# Nanobody replacements against a HigA family antitoxin

The target is a HigA family addiction module antitoxin from unclassified Terasakiella.

Target sequence: MTQDIIRREDLHKIDFSDICDGGTLVPVHPGEIILEDFLKPLDMTPYRLAKELHVPVNRMTAIVNGERAVTVDTGMRLSKFFGTTVEFWLRLQNAYDMSVTKVDLSKITPCNETAIQ

Starting nanobody, numbered sequentially: QVQLQESGGGLVQPGGSLRLSCAASGLFFDAYAMGWFRQAPGKEREFVAMITGNGDRTDYADSVKGRFTISRDNGKNTVYLQMDSLKPEDTAVYYCAAGVFKRSGDRLTILPKSWGQGTQVTVSS

Modelled complex:
């Protein structure tokens, strides 16, 4: 039996609005996106996801809890499993990293090119 | 929030062809699995075709397999449905949907997040 009907309870479960504001990414940890926008709507646990991705359960739970970055390796696995591009995950991680990284730039002098005249 | 706009519907004779387009707005088109659904008068909205965000997998309802082709162009934020060998049974409002890729039994589909307004396809005998 083939049932291609969209169920009523599935119509409003997924909302990416929290990760885009005016055409730019909101800097949330990618683990929150995995949990709220993929796992919960699909009624899937981080344990099940770790098994599907063939990664240690501790890696997946740390990522979902915002304690560990999504690496290129993990991003590639997520993209295959969820059908996203890899670039989606990498963009999310980069936006988060930029939002939380503090660097003292005051000691760095802009590069000066000495003109040879 | 992705916004979807379908185009390309119309009136066509049996055996004819149409190409539907769905333009998407926003930064996340390549994260969305995209799908086409249809709803004939008095019937529930039913799955027609899906394609993953990276384009590597597609699936089709049995009733359209071999006649319809879904494709996407992530550079133009657009998904297409090429409909060939159209039959009166294909008459419906066709909806573009964006969402999360999901498996349903042996079939691939999507869990929709957003819908377009729909475009009418009429195949007149």
């Amino acid at each position: 039996m083939t049932q291609d009907i969209i169920r009523r309870e599935d119509l409003h479960k997924i909302d990416f609005s929290d990760i885009c504001d005016g055409g730019t990414l909101v800097p949330v940890h990618p683990g929150e996106i995995i949990l709220e926008d993929f796992l919960k709507p699909l009624d899937m646990t981080p344990y099940r996801l770790a098994k599907e991705l063939h990664v240690p359960v501790n890696r997946m739970t740390a990522i979902v809890n915002g304690e560990r970055a999504v690496t290129v390796d993990t991003g590639m696995r997520l993209s295959k499993f969820f059908g996203t591009t890899v670039e989606f995950w990498l963009r999310l991680q980069n936006a988060y990293d930029m939002s939380v990284t503090k660097v003292d730039l005051s000691k760095i002098t802009p590069c000066n090119e000495t003109a040879i005249q | 929030q992705v916004q979807l706009q379908e185009s390309g519907g119309g009136l066509v004779q049996p055996g004819g062809s149409l190409r539907l387009s769905c333009a998407a707005s926003g930064l996340f088109f390549d994260a969305y699995a995209m799908g086409w659904f249809r709803q004939a008068p008095g019937k529930e909205r039913e799955f027609v075709a899906m394609i993953t965000g990276n384009g590597d997998r597609t699936d089709y309802a049995d009733s359209v397999k071999g006649r319809f082709t879904i494709s996407r162009d992530n550079g133009k934020n657009t998904v297409y449905l090429q409909m060939d060998s159209l039959k009166p049974e294909d008459t419906a409002v066709y909806y573009c949907a964006a969402g999360v890729f999901k498996r349903s039994g042996d079939r691939l589909t999507i869990l929709p997040k957003s819908w377009g307004q729909g475009t009418q396809v009429t195949v007149s005998s």

All complexes here are modeled, and every binding outcome is a prediction drawn from them, not a measurement.

## Threonine in place of Asp30, tryptophan in place of Lys102

The binder's Asp30 (CDR1) hydrogen-bonds to target Thr85 and forms a salt bridge with target Arg91, while its Lys102 (CDR3) rests against target Leu42. How does this mutant fare?

It is predicted to bind far worse, with no reliable placement. Threonine cannot form the salt bridge, though tryptophan's bulk may also matter.

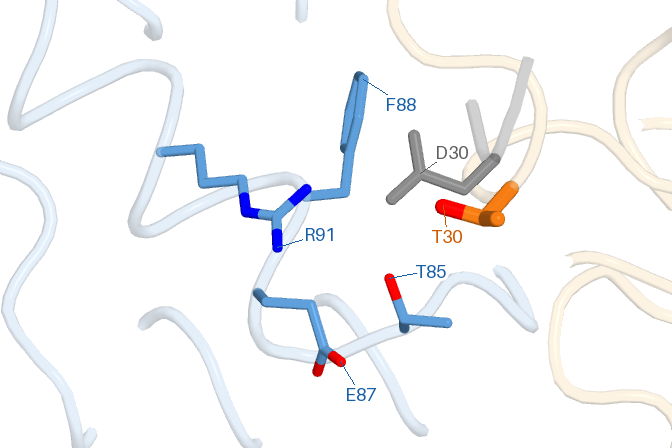
Threonine (orange) in place of Asp30 (gray), with target Thr85 and Arg91 (blue). These views use one predicted model apiece and draw its polar contacts as dashes; the discussion ignores those that don't recur across predictions.

## Histidine in place of Phe28, valine in place of Leu111

Phe28 (CDR1) lies against target Phe88, and Leu111 (CDR3) against target Pro41. What do smaller residues do?

The mutant is predicted to bind better and becomes the working design. The binder repositions, His28 keeps the Phe88 contact, and Val111 grazes target Pro41 and Leu42. These contacts do not explain the gain.

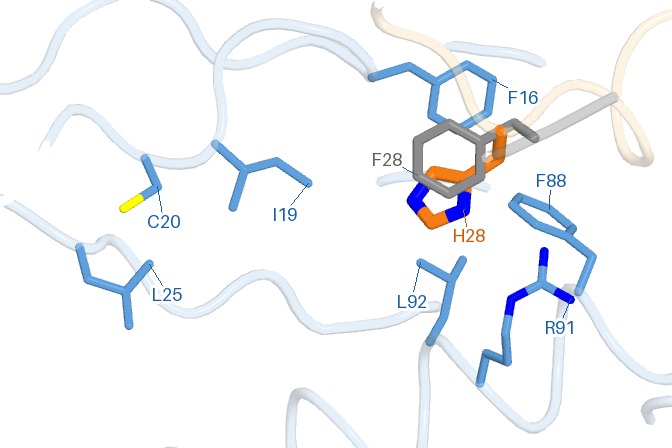
Histidine in place of Phe28, with target Phe88, Arg91 and Leu92.

## Glutamate in place of Asp30, glutamate in place of Thr52, valine in place of Phe101

Asp30 holds target Thr85 and Arg91, Thr52 (CDR2) meets target Gly83, and Phe101 (CDR3) meets target Phe82. Can all three change?

Predicted binding is far worse, and no trustworthy complex emerges. The longer glutamates may fit poorly, but no replacement is isolated.

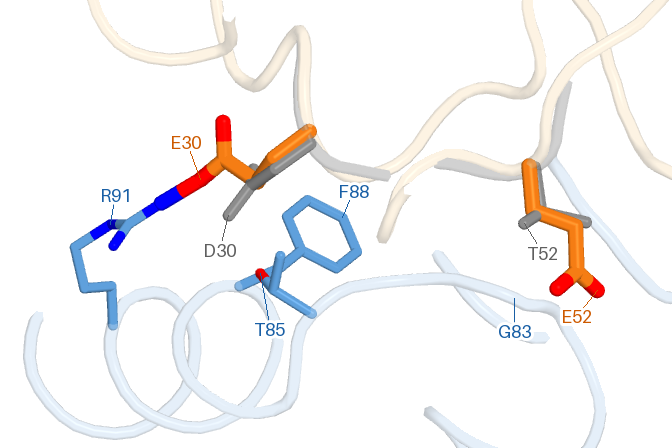
Glutamates in place of Asp30 and Thr52, with target Gly83, Thr85 and Arg91.

## Glutamate in place of Asp30, phenylalanine in place of Tyr32, lysine in place of Arg57

Alongside Asp30's bonds, Tyr32 (CDR1) brushes target Asp37, and Arg57 (CDR2) hydrogen-bonds to target Lys80's backbone. What follows from conservative replacements?

This mutant is predicted to bind far worse. The binder moves, and Glu30 keeps the salt bridge but loses the Thr85 hydrogen bonds. Phe32 and Lys57 make no lasting contact, and binder Asn54 leaves Thr85. Charge alone seems insufficient at position 30.

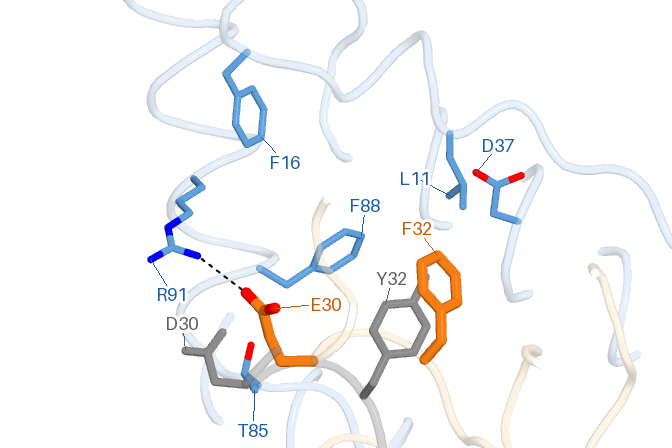
Glutamate in place of Asp30 and phenylalanine in place of Tyr32, with target Asp37, Thr85 and Arg91.

## Glutamine in place of Thr52, tryptophan in place of Arg57

Thr52 sits against target Gly83, and Arg57 bonds to target Lys80. How does CDR2 take these replacements?

The prediction is far worse binding. Gln52 only skims Gly83, Trp57 finds no stable partner, and binder Val100 loses target Pro41. The larger residues may unseat the loop.

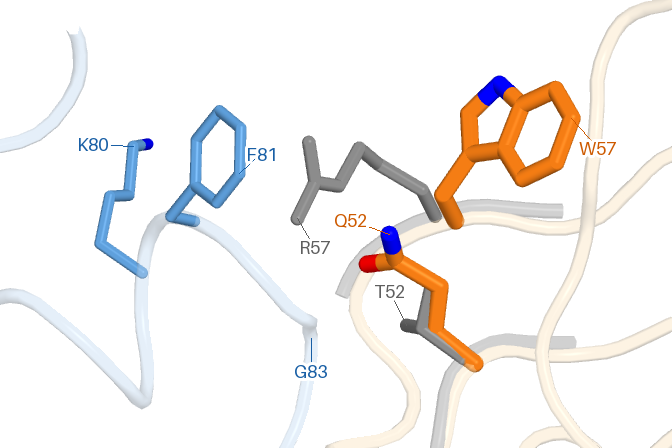
Glutamine in place of Thr52 and tryptophan in place of Arg57, with target Lys80 and Gly83.

## Glutamate in place of Gly26, aspartate in place of Asn54

Gly26 (CDR1) has no regular partner, while Asn54 (CDR2) hydrogen-bonds to the backbones of target Gly83 and Thr84. What does added negative charge do?

Predicted binding is about the same, so the working design stands. Glu26 stays free, and Asp54 keeps the Gly83 bond but loses the Thr84 bond. As the binder shifts, its His28 gains a hydrogen bond to target Arg91, perhaps compensating.

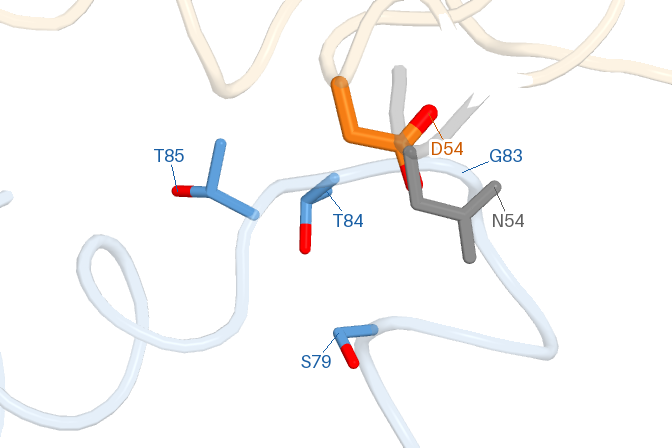
Aspartate in place of Asn54, with target Gly83, Thr84 and Thr85.

## Tryptophan in place of Asn54, asparagine in place of Val100

Asn54 lines the target's Gly83–Thr85 loop, and Val100 (CDR3) touches target Pro41 and Leu42. What happens when they trade polarity?

The mutant is predicted to bind far worse and cannot be placed dependably. Tryptophan may crowd the loop, and asparagine probably suits the nonpolar patch poorly.

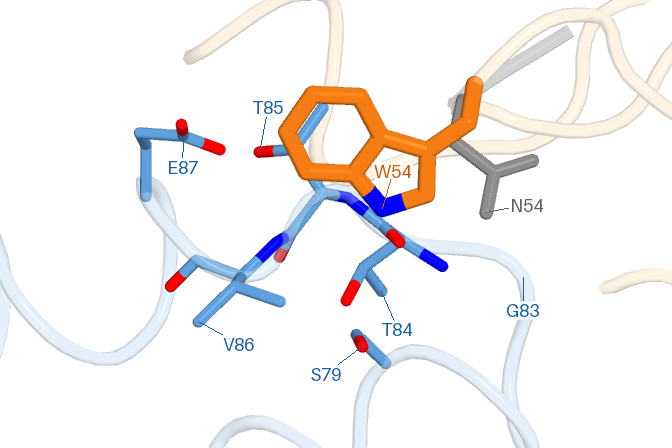
Tryptophan in place of Asn54, laid onto the earlier pose, with target Gly83, Thr84 and Thr85.

## Isoleucine in place of His28, leucine in place of Ala31

Both original CDR1 residues contact target Phe88. How do branched hydrocarbons compare?

They are predicted to bind far worse, leaving the arrangement uncertain. Leucine may be too large here, or position 28 may need a ring.

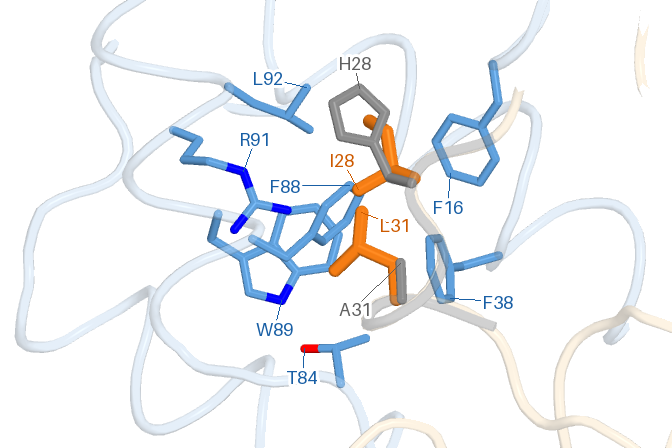
Isoleucine in place of His28 and leucine in place of Ala31, laid onto the earlier pose, with target Phe38 and Phe88.

## Tyrosine in place of Ala31, tyrosine in place of Val100

Ala31 meets target Phe88, and Val100 meets target Pro41 and Leu42. What do added rings bring?

Far worse binding is predicted, without a credible complex. Either tyrosine could overfill a space suited to something small.

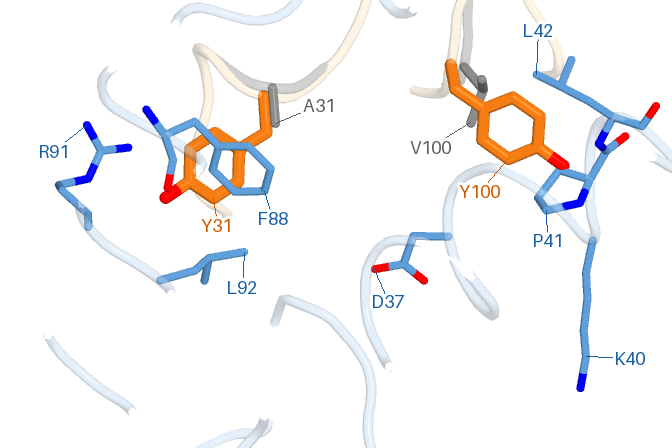
Tyrosines in place of Ala31 and Val100, laid onto the earlier pose, with target Pro41, Leu42 and Phe88.

## Asparagine in place of Tyr32, valine in place of Thr52, aspartate in place of Asn54

Tyr32 grazes target Asp37, while Thr52 and Asn54 adjoin target Gly83. How does this combination do?

It is predicted to bind far worse, with no settled placement. Asp54 was tolerated earlier, so losing Tyr32's ring or Thr52's hydroxyl seems the likelier cause.

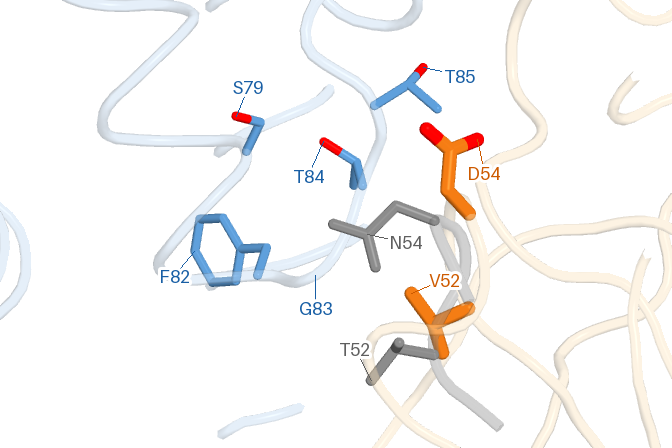
Valine in place of Thr52 and aspartate in place of Asn54, with target Gly83 and Thr84.

## Glycine in place of Ala31, glycine in place of Thr109

Ala31 touches target Phe88, whereas Thr109 (CDR3) has no consistent contact. What comes of removing both side chains?

This mutant is predicted to bind better and is the new working design. Gly31 lightly touches target Phe38, Thr84 and Phe88, and binder Tyr32 now settles against target Asp37, Phe38 and Phe88. Losing the methyl may let CDR1 nestle closer, though Gly109, still without a partner, could contribute indirectly.

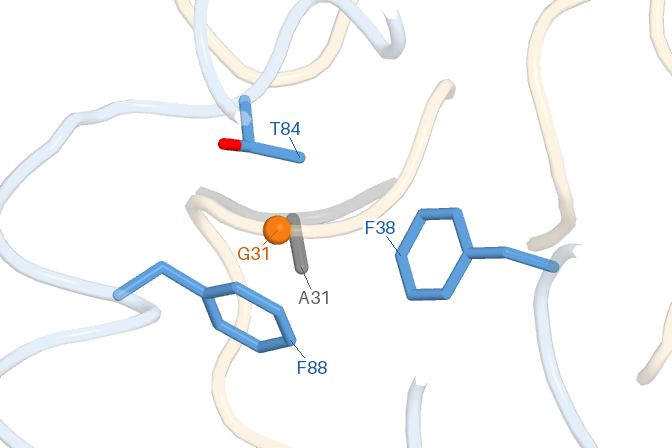
Glycine in place of Ala31, with target Phe38, Thr84 and Phe88.

## Leucine in place of Asn54, proline in place of Val100, alanine in place of Val111

Asn54 bonds to target Gly83 and Thr84, Val100 now meets target Phe38 and Leu42, and Val111 skims target Pro41 and Leu42. What is the effect?

Binding is predicted to be far worse. In the shifted complex, Pro100 and Ala111 both reach Pro41, and Leu54 keeps the Gly83 backbone bond but loses Thr84. Since Asp54 lost its Thr84 bond harmlessly, leucine's nonpolar character or proline's rigidity may matter more.

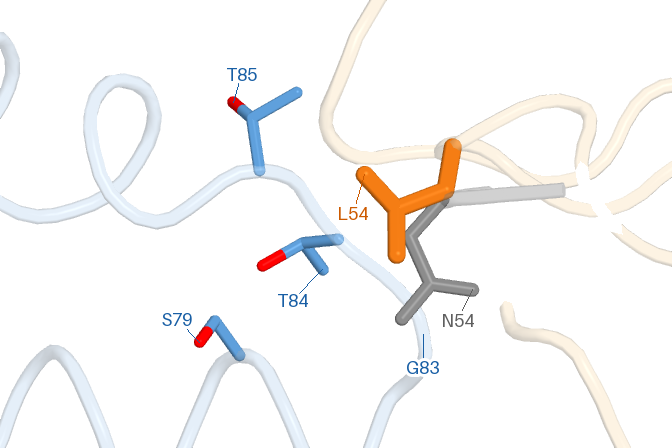
Leucine in place of Asn54, with target Gly83, Thr84 and Thr85.

## Leucine in place of Gly53, tyrosine in place of Lys102

Gly53 (CDR2) shares a backbone hydrogen bond with target Gly83, and Lys102 leans on target Leu42. How does extra bulk fare?

The mutant is predicted to bind far worse, its position unresolved. A side chain at 53 may obstruct the backbone pairing, although Tyr102 could share responsibility.

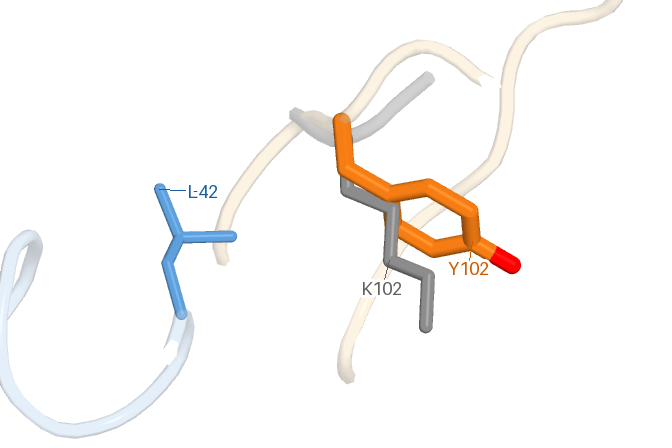
Tyrosine in place of Lys102, laid onto the earlier pose, with target Leu42.

## Aspartate in place of Gly31, isoleucine in place of Phe101

Gly31 lies near target Phe38 and Phe88, and Phe101 contacts target Phe82. What results?

The models predict far worse binding and offer no convincing complex. Aspartate probably pushes bulk and charge into a tight aromatic spot, but Ile101 may contribute.

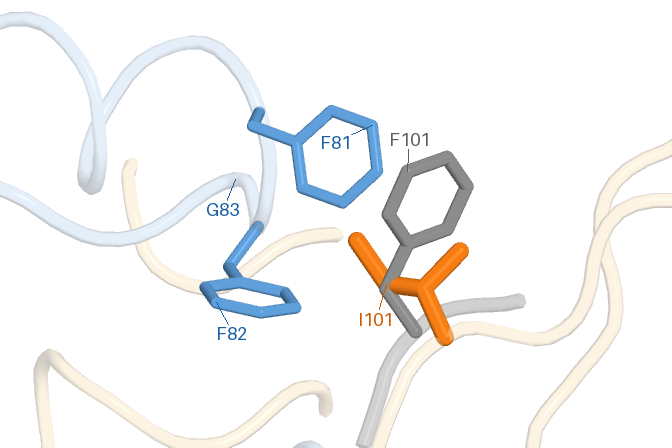
Isoleucine in place of Phe101, laid onto the earlier pose, with target Phe82.

## Valine in place of Asp30, isoleucine in place of Phe101

Asp30 engages target Thr85, Phe88 and Arg91, while Phe101 meets target Phe82. How do these nonpolar replacements perform?

Again the mutant is predicted to bind far worse. The binder moves, Val30 retains only Phe88, and binder Tyr32 loses that residue. Ile101 still meets Phe82, so Asp30's missing polar bonds are the likelier explanation.

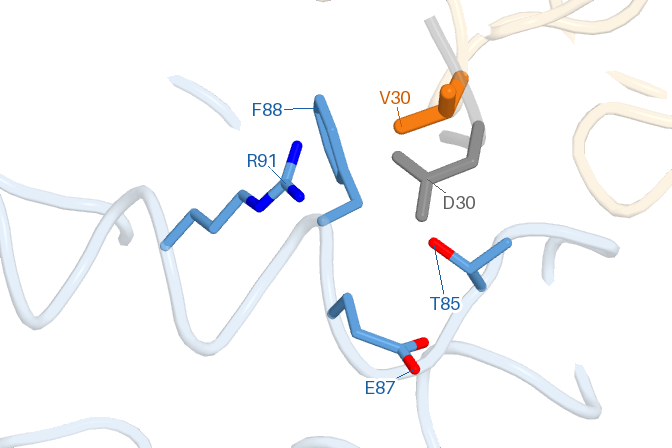
Valine in place of Asp30, with target Thr85, Phe88 and Arg91.

## Tyrosine in place of His28, phenylalanine in place of Tyr32, arginine in place of Gly53

His28 touches target Phe88 and Leu92, Tyr32 now hydrogen-bonds to target Asp37, and Gly53 pairs with target Gly83. What do the replacements do?

Predicted binding is far worse, with no dependable fit. Phenylalanine lacks the hydroxyl for Asp37, and arginine may block the backbone pairing.

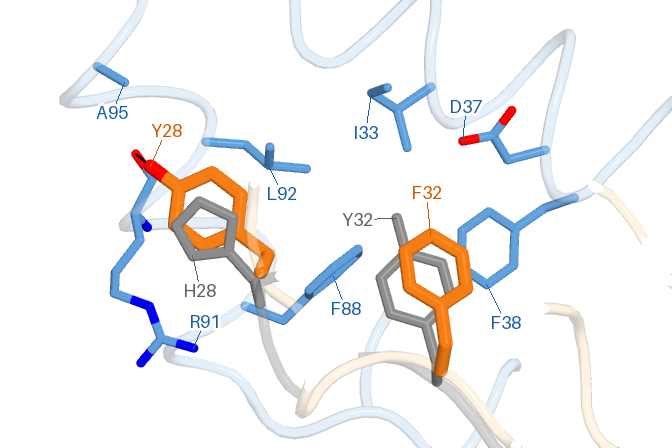
Tyrosine in place of His28 and phenylalanine in place of Tyr32, with target Asp37, Phe88 and Leu92.

## Asparagine in place of Arg57, proline in place of Phe101, threonine in place of Ser104

Arg57 by now lacks a lasting partner, as does Ser104 (CDR3), while Phe101 rests against target Phe82. How does this mutant compare?

It is predicted to bind better and takes over as the working design. The binder readjusts, Pro101 brushes target Leu42 and Phe82, and Asn57 and Thr104 stay unengaged. The contacts leave the gain unexplained, though proline may stiffen CDR3.

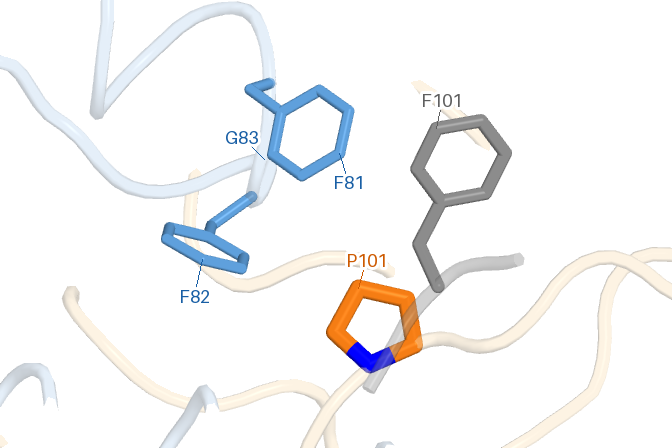
Proline in place of Phe101, with target Phe81, Phe82 and Gly83.

## What the target wants

That last mutant is the best overall, confidently modeled and predicted to bind far better than the start. It carries His28, Gly31, Asn57, Pro101, Thr104, Gly109 and Val111.

Final sequence: QVQLQESGGGLVQPGGSLRLSCAASGLHFDGYAMGWFRQAPGKEREFVAMITGNGDNTDYADSVKGRFTISRDNGKNTVYLQMDSLKPEDTAVYYCAAGVPKRTGDRLGIVPKSWGQGTQVTVSS

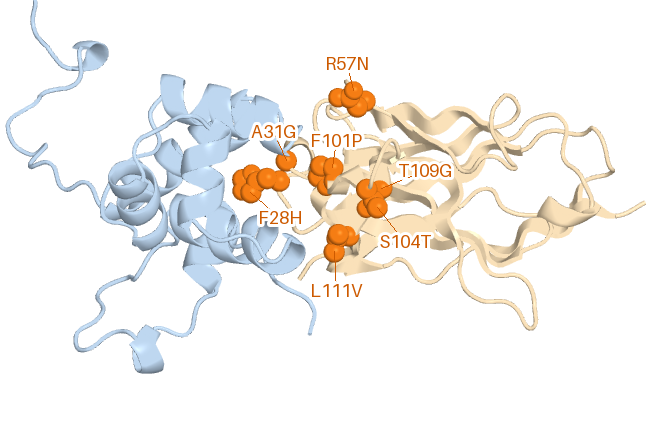
The final complex, with the target pale blue, the binder pale orange and changed side chains as orange spheres.

In CDR1, the predictions favor Asp30 for its bonds to target Thr85 and Arg91. Around target Phe88, they favor histidine at 28, glycine at 31, and Tyr32, which also hydrogen-bonds to target Asp37.

In CDR2, they favor Thr52, Gly53 and a small polar residue at 54, following the backbone of the target's Gly83–Thr85 loop. In CDR3, they favor compact, nonpolar Val100 against target Phe38, Pro41 and Leu42, with Lys102 beside Leu42 and Lys113 forming a salt bridge to Asp37. Position 101 needs no aromatic ring.

The predictions argue against replacing Asp30 or Tyr32, enlarging positions 31, 52 or 53, and putting aromatics at 54, 100 or 102. Because replacements always came in groups, each individual preference remains an inference.